# Side-chain changes in a minibinder against a rhodanese domain-containing protein

The target is a rhodanese domain-containing protein from Campylobacterota.

Target sequence: MKKPMNVLYWVAMIALIFYFAYTKGWILANFDSITAKQAETLLVNDDNVTLLDVRSIPEYKIGHVRGAKLIPLGKLEANLDKLKSDKNKKIIVYCRSGNRSVAASRILEKHGFVPLNVKQGMIGLLGTDLEIVK

Starting binder, 64 residues: SMKELLKAFVDLVLGDIEEDILDAIEEAEEEGEITEEQRKEREAETRELISLIRRIYYRMIEAQ

Computed backbone of the complex, before any changes:
Amino acid sequence: MKKPMNVLYWVAMIALIFYFAYTKGWILANFDSITAKQAETLLVNDDNVTLLDVRSIPEYKIGHVRGAKLIPLGKLEANLDKLKSDKNKKIIVYCRSGNRSVAASRILEKHGFVPLNVKQGMIGLLGTDLEIVK
Amino acid sequence: SMKELLKAFVDLVLGDIEEDILDAIEEAEEEGEITEEQRKEREAETRELISLIRRIYYRMIEAQ
Repeated sequence: MKKPMNVLYWVAMIALIFYFAYTKGWILANFDSITAKQAETLLVNDDNVTLLDVRSIPEYKIGHVRGAKLIPLGKLEANLDKLKSDKNKKIIVYCRSGNRSVAASRILEKHGFVPLNVKQGMIGLLGTDLEIVK
Repeated sequence: SMKELLKAFVDLVLGDIEEDILDAIEEAEEEGEITEEQRKEREAETRELISLIRRIYYRMIEAQ
């Protein structure tokens, strides 16, 4: 009894560990992650970047980084045509705290875009000098 | 203890999963894809499912 439960336990725990690492973008990630400060530097100094907000519409309306395009994560894959002119650009991707932007970055990379995931999301970006607009 | 650390890890991971699912449900309502009644129903179902999974992991941890 205890031995079959031990096997199930280890499988369940390993699966949980792999799932967590996957959602954080620590494994199986063919895209770069950057800090909020690095995102700020790119936005100020590089003309060939696009800023993508993958949060909800209400979150965006409460406040977003100036110049950000909005495509909520749940709509991203169906609306990639809105980014077709950005295929030759680095796409700086952010959400509130970083989890949604990992998922968005996987979608973008799968379709040939070059995403840069902002690790701390809007929470980190609020600590930079970037302008927040409504 | 090791068991308490493992339970805290389970809580951390399940908390992330729950938050992501609830956020997606709220987004669906805000975009008009589901009604407010459907949102509340799906949120309740999500919380119940996460609670069940947490109990299963806790039981497995305690059996070690």

All structures here are modeled, and every effect on binding is a prediction, not a measurement.

## Y57L

What happens to binding in the Y57L mutant?

It likely goes down, so the starting design remains the reference, the best design so far. Tyr57, on the binder's second helix, rests against target Ala12, Met13 and Leu16 and hydrogen-bonds to the Ala12 backbone. Leucine lacks both ring and hydroxyl, which may be why the mutant has no reliably modeled binding position.

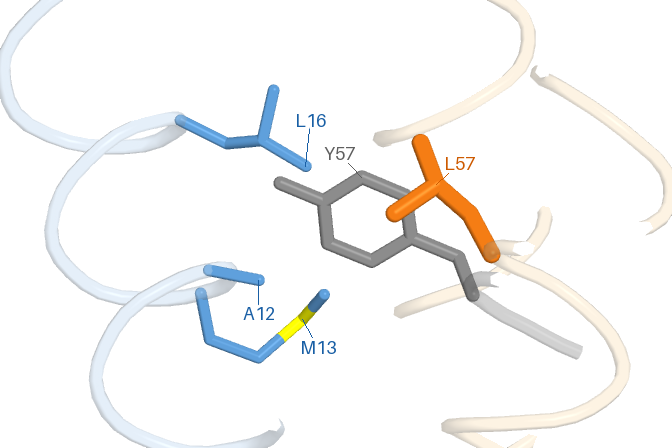
Y57L beside target Ala12, Met13 and Leu16, with the old side chain gray, the new one orange and target residues blue. Here and below, any dashes link polar atoms that lie close in one sampled model; a bond that most other predictions lack is treated as absent in the text.

## F9N/E19D

How does F9N/E19D alter the interaction with the target?

The predicted interaction is greatly diminished. On the binder's first helix, Phe9 lies against target Leu16, Ile17 and Phe20, while binder Glu19 forms a salt bridge with target Arg96. Asparagine is polar and aspartate has a shorter reach, so either change could hurt. The mutant's placement is uncertain, and their effects cannot be separated.

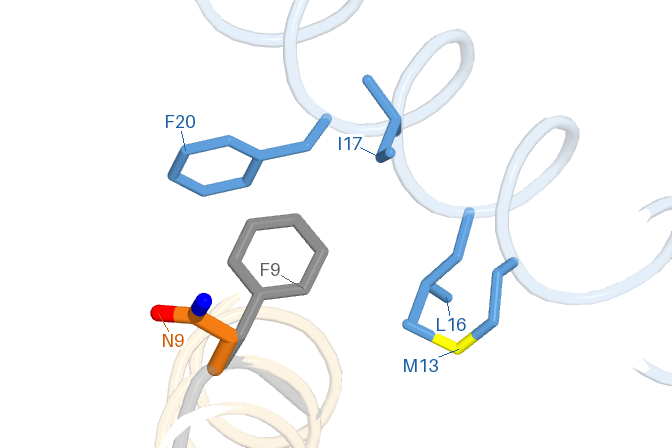
F9N laid onto the reference pose, with target Met13, Leu16, Ile17 and Phe20.

## D16M

Is the D16M mutant going to bind the target worse?

Yes, it is predicted to bind far worse. Asp16, on the binder's first helix, pairs its negative charge with target Lys24. Neutral methionine cannot form that salt bridge, a plausible cause, though no dependable complex emerges to confirm it.

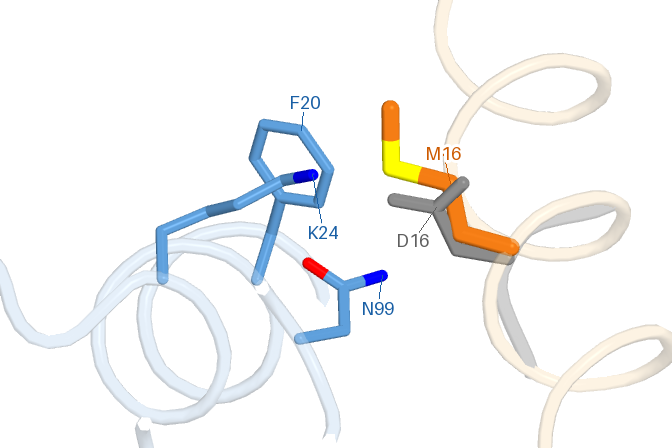
D16M laid onto the reference pose, with target Phe20, Lys24 and Asn99.

## Y57F

Is binding lost with Y57F?

Predicted binding declines. Phenylalanine keeps the ring at binder position 57 but lacks the hydroxyl that bonds to the backbone of target Ala12. That bond may help secure the starting design, although the mutant is placed too uncertainly to tell.

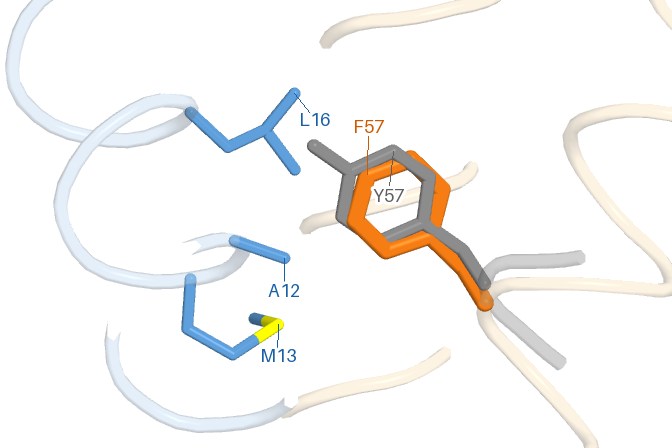
Y57F beside target Ala12, Met13 and Leu16.

## Y57I

Does Y57I impair binding to the target?

Yes, modeled binding is severely impaired, with no convincing bound arrangement. Like leucine, isoleucine offers target Ala12, Met13 and Leu16 neither ring nor hydroxyl. It also branches nearer the backbone, which may fit this helical site less well and explain the larger loss.

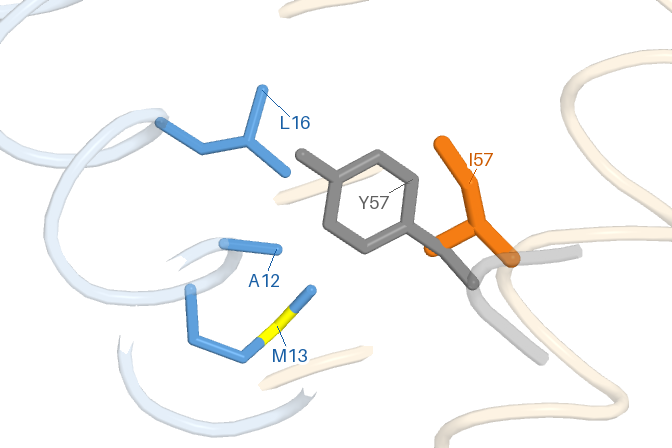
Y57I beside target Ala12, Met13 and Leu16.

## L6A

Can I make L6A without expecting to lose binding?

Yes, predicted binding improves, and this mutant becomes the reference. Leu6, on the binder's first helix, only grazes target Tyr9 and Met13, and alanine still brushes Tyr9. These contacts do not explain the gain, though they suggest the larger side chain adds little.

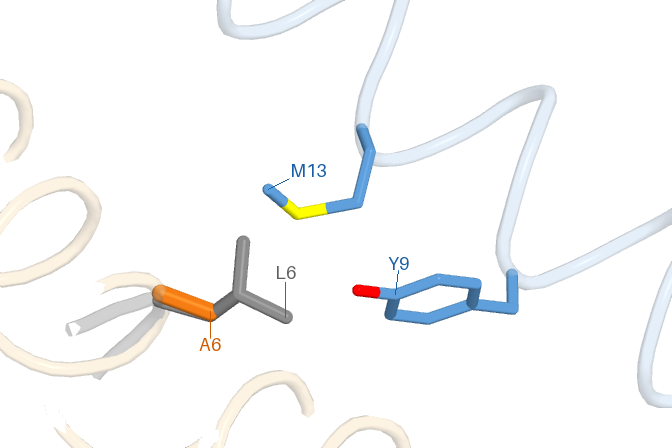
L6A near target Tyr9 and Met13.

## D23A/E27N

What happens to binding in the D23A/E27N mutant?

It likely stays put, and neither change is kept. In this reference both first-helix residues are loosely engaged: Asp23 has no steady partner, and Glu27 skims target Pro72, Gly74 and Lys75. Afterward, binder Ala23 grazes target Arg100, while Asn27 meets target Pro72 and hydrogen-bonds to the backbone of target Ile57. There seems little to lose, and the new contacts bring no net benefit.

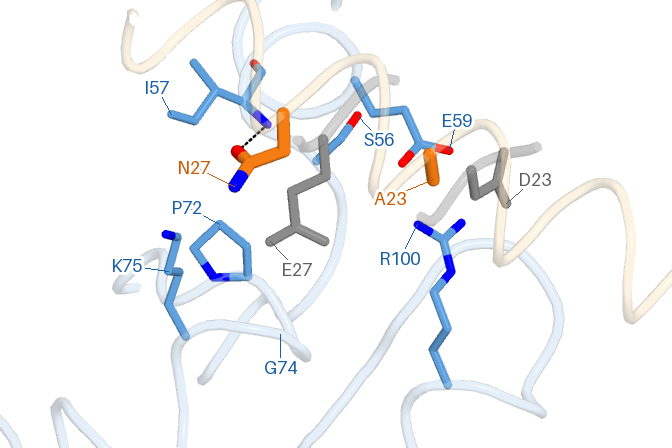
D23A/E27N among target residues including Ile57, Pro72, Gly74, Lys75 and Arg100.

## E27T/Y57L

How does E27T/Y57L alter the interaction with the target?

The computed interaction is diminished. Binder Thr27 trades faint contacts for another, with target Ser56. Binder Leu57 loses the backbone hydrogen bond and scarcely reaches target Ala12, Met13 and Leu16. Binder Val10 and Val13 also come away from target Leu16, and Met60 from target Ala12. This loosening fits the earlier Y57L result, though E27T may contribute.

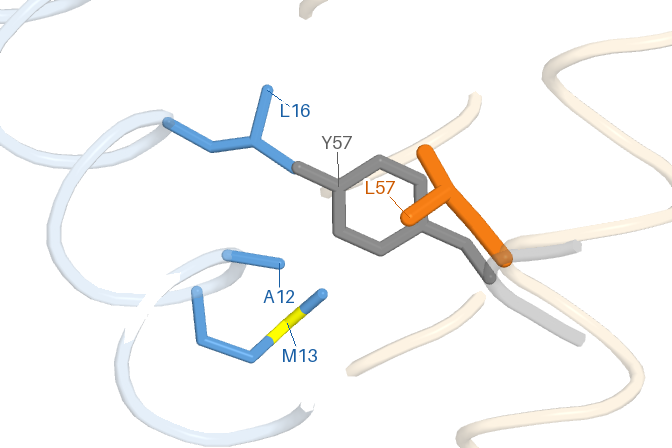
Y57L with target Ala12, Met13 and Leu16.

## I17A

Is the I17A mutant going to bind the target worse?

No, it is predicted to bind better, and I17A joins L6A in the reference. Ile17, on the binder's first helix, sits against target Tyr19, and alanine keeps that contact. A small, helix-favoring residue may accommodate the ring more easily, but the contacts alone do not show why it helps.

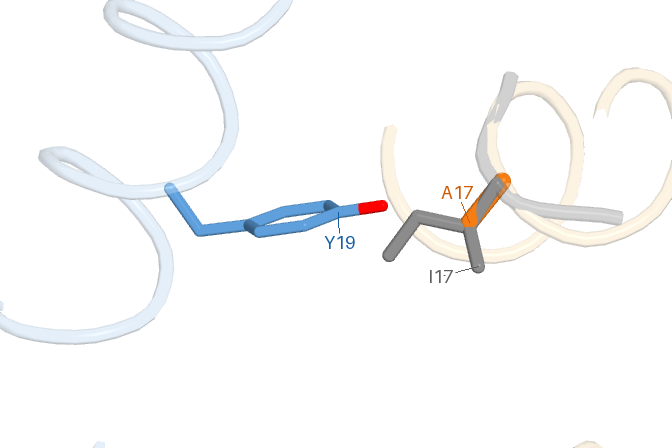
I17A beside target Tyr19.

## F9M/I61F

Is binding lost with F9M/I61F?

Yes, predicted binding falls sharply, and the mutant cannot be placed with confidence. Binder Phe9 touches target Leu16 and Ile17, while Ile61, on the second helix, touches target Tyr9. Flexible methionine may replace a flat ring poorly, or the new phenylalanine may crowd the tyrosine. Neither change is tested alone.

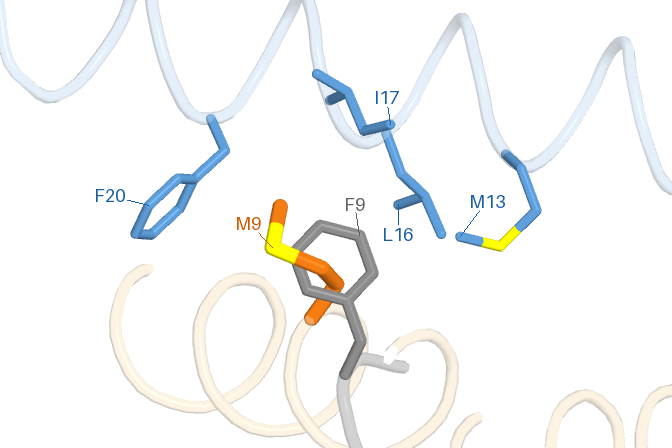
F9M with target Met13, Leu16, Ile17 and Phe20.

## E31R/M60R

Does E31R/M60R impair binding to the target?

Yes, binding is expected to suffer badly. Glu31, late in the binder's first helix, touches target Lys75, and Met60, on the second, lies against target Tyr9 and Ala12. Arginine could repel the lysine at one site or bring charge into nonpolar packing at the other. No trustworthy complex distinguishes these possibilities.

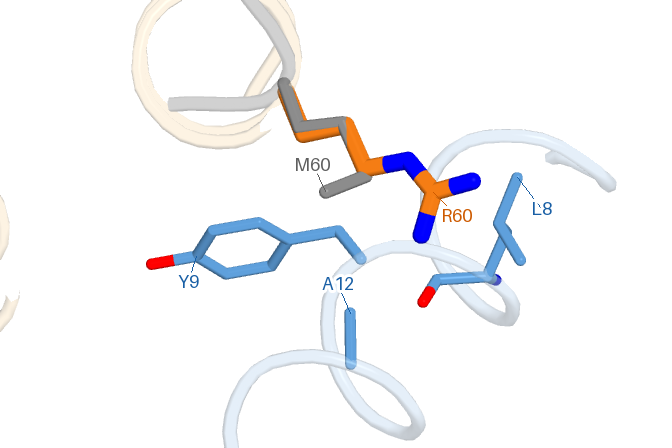
M60R laid onto the reference pose, with target Leu8, Tyr9 and Ala12.

## Y57F with L6A/I17A

Can I add Y57F to this reference without expecting to lose binding?

Yes, predicted binding holds about steady, though the reference keeps tyrosine. Binder Phe57 loses the hydrogen bond but still covers target Ala12, Met13 and Leu16. Elsewhere, binder Val10 reaches target Met13, Asp23 forms a salt bridge with target Arg100, and Glu27 meets target Pro72. These gains may offset the missing hydroxyl, which the starting design tolerates less well.

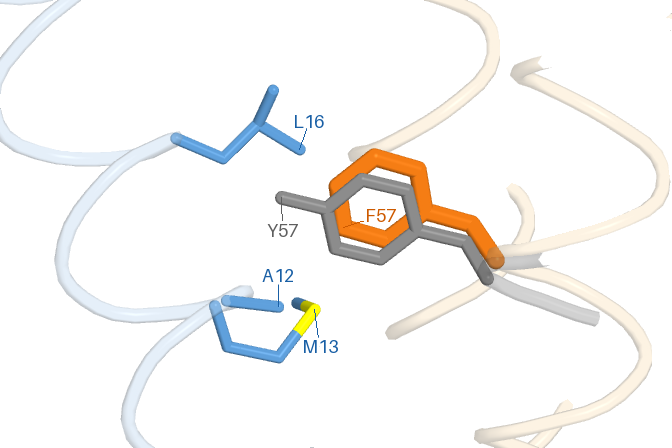
Y57F with target Ala12, Met13 and Leu16.

## E30A/E31G

What happens to binding in the E30A/E31G mutant?

It likely goes up, and both changes enter the reference. At the end of the binder's first helix, Ala30 keeps glutamate's contact with target Pro58, while Gly31 gives up the one with target Lys75. Nearby, binder Asp23 gains a salt bridge to target Arg100, and Glu27 settles against target Pro72. Removing two long acidic side chains may let this stretch seat better, but neither change earns the credit alone.

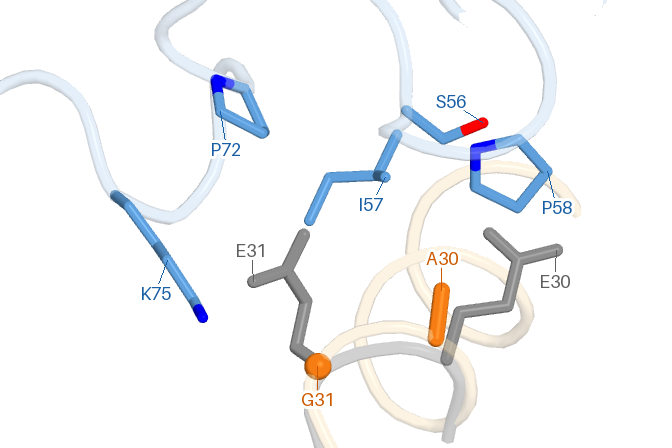
E30A/E31G with target Ser56, Ile57, Pro58, Pro72 and Lys75.

## D23S/E27Q

How does D23S/E27Q alter the interaction with the target?

The modeled interaction weakens. Binder Asp23 now forms salt bridges with target Arg96 and Arg100, whereas serine merely brushes Arg100. Binder Glu27 rests on target Pro72 and hydrogen-bonds to the backbone of target Gly74, whereas glutamine lies against target Ser56. Both acids appear to have more to lose than when D23A/E27N is tested.

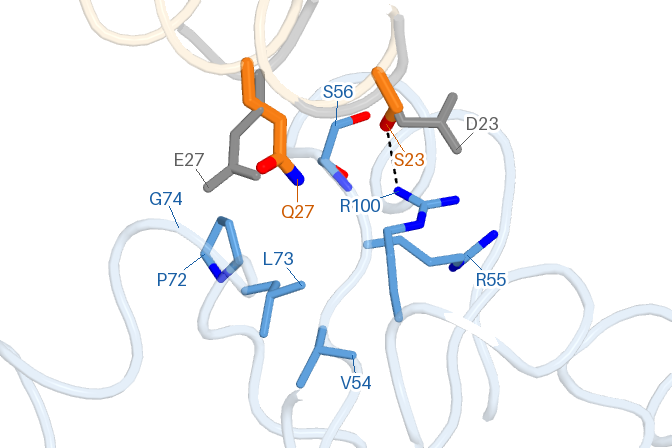
D23S/E27Q among target residues including Ser56, Pro72, Gly74 and Arg100.

## E27N

Is the E27N mutant going to bind the target worse?

Yes, worse binding is predicted. Binder Asn27 leaves target Pro72 and Gly74 for Ser56, and binder Asp23 loses its salt bridge to target Arg96. The same change is tolerated alongside D23A earlier, so its cost may depend on how well glutamate is already seated.

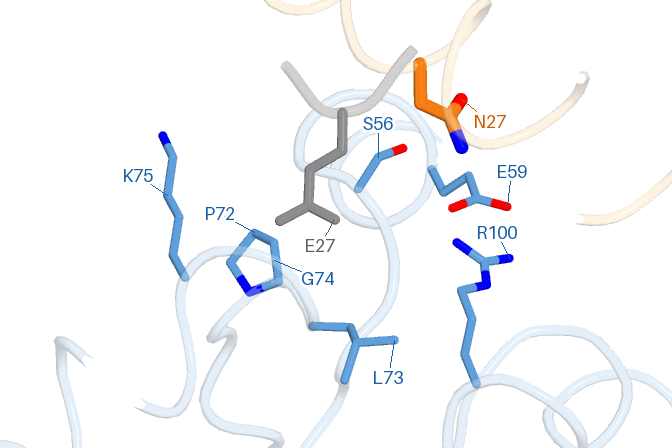
E27N among target residues including Ser56, Pro72, Gly74 and Arg100.

## E27A

Is binding lost with E27A?

Computed binding declines. Binder Ala27 loses the contacts with target Pro72 and Gly74 and only skims target Ser56. Since neither amide keeps those contacts in this reference either, the target loop seems to favor glutamate's combination of reach and carboxylate.

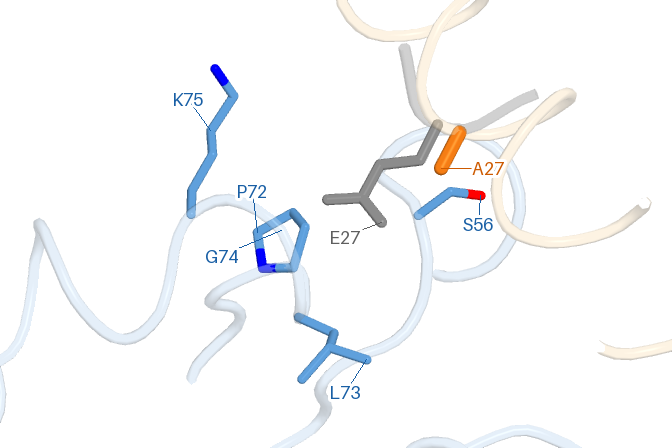
E27A with target Ser56, Pro72, Leu73, Gly74 and Lys75.

## V10W

Does V10W impair binding to the target?

Yes, predicted binding is greatly impaired. Val10, on the binder's first helix, nestles against target Leu16. Tryptophan is also hydrophobic but probably too large for the space, although no reliable complex shows a clash directly.

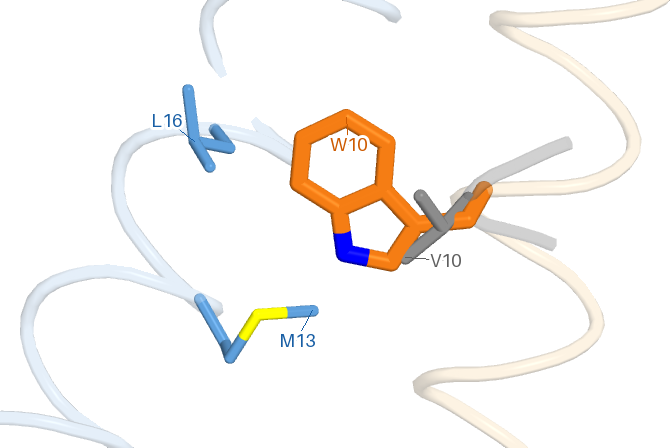
V10W beside target Met13 and Leu16.

## V13I

Can I make V13I without expecting to lose binding?

No, binding likely drops. At this first-helix position, both side chains touch target Leu16, Tyr19 and Phe20. With isoleucine, however, binder Phe9 exchanges target Leu16 for Met13, and binder Leu12 loses target Phe20. One extra carbon seems enough to disturb the neighbors.

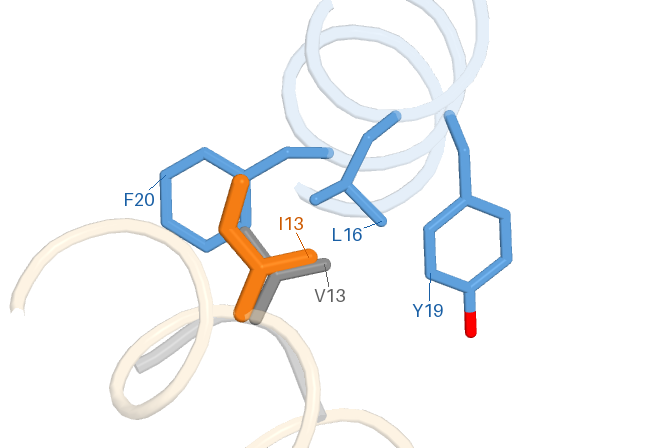
V13I with target Leu16, Tyr19 and Phe20.

## V13W

What happens to binding in the V13W mutant?

It likely goes down steeply, and no well-defined complex results. Binder Val13 fits among target Leu16, Tyr19 and Phe20, where even isoleucine is unfavorable. The larger loss with tryptophan suggests a tight limit on size.

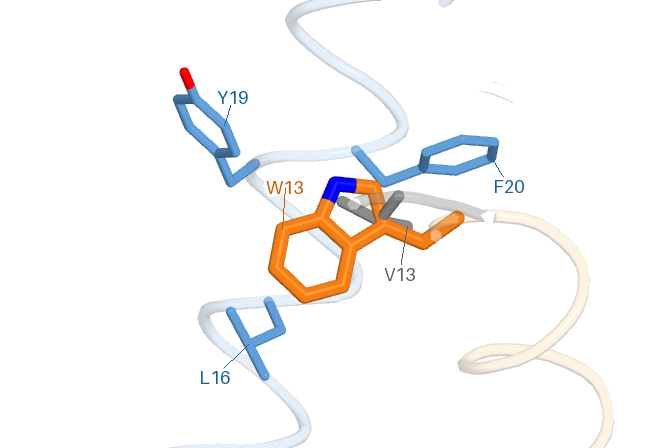
V13W with target Leu16, Tyr19 and Phe20.

## L6A/I17A/E30A/E31G

The best design overall carries L6A/I17A/E30A/E31G. It is predicted to bind far better than the start, with a confidently modeled interface.

Final sequence: SMKELAKAFVDLVLGDAEEDILDAIEEAEAGGEITEEQRKEREAETRELISLIRRIYYRMIEAQ

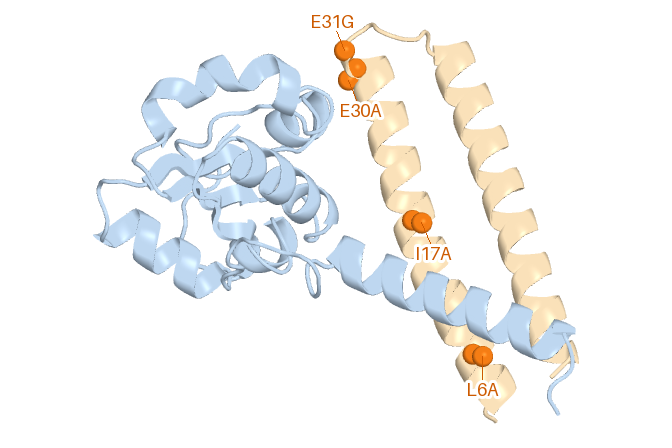
The whole final complex, with the target pale blue, the binder pale orange and the side chains changed by L6A/I17A/E30A/E31G as orange spheres.

The predictions favor a closely fitted hydrophobic face against the target helix spanning Tyr9 to Phe20. Binder Phe9, Val10, Leu12 and Val13 supply it from one helix, and Tyr57, Met60 and Ile61 from the other. Binder position 57 favors an aromatic ring, with tyrosine the safer choice, while valine suits positions 10 and 13.

Beside that face, the models favor acidic binder residues: Asp16 for target Lys24, Glu19 and Asp23 for target Arg96, Asp23 also for target Arg100, Asp20 for target Asn99, and Glu27 for target Pro72 and Gly74. Small residues are preferred at binder positions 6 and 17, and at 30 and 31 as a pair.

The predictions argue against extra bulk at binder positions 10 and 13, aliphatic replacements at 57, and removing the charge from Asp16 or a well-seated Glu27. Replacing binder Phe9 or putting arginine at position 60 also looks risky, though that evidence comes only from double mutants.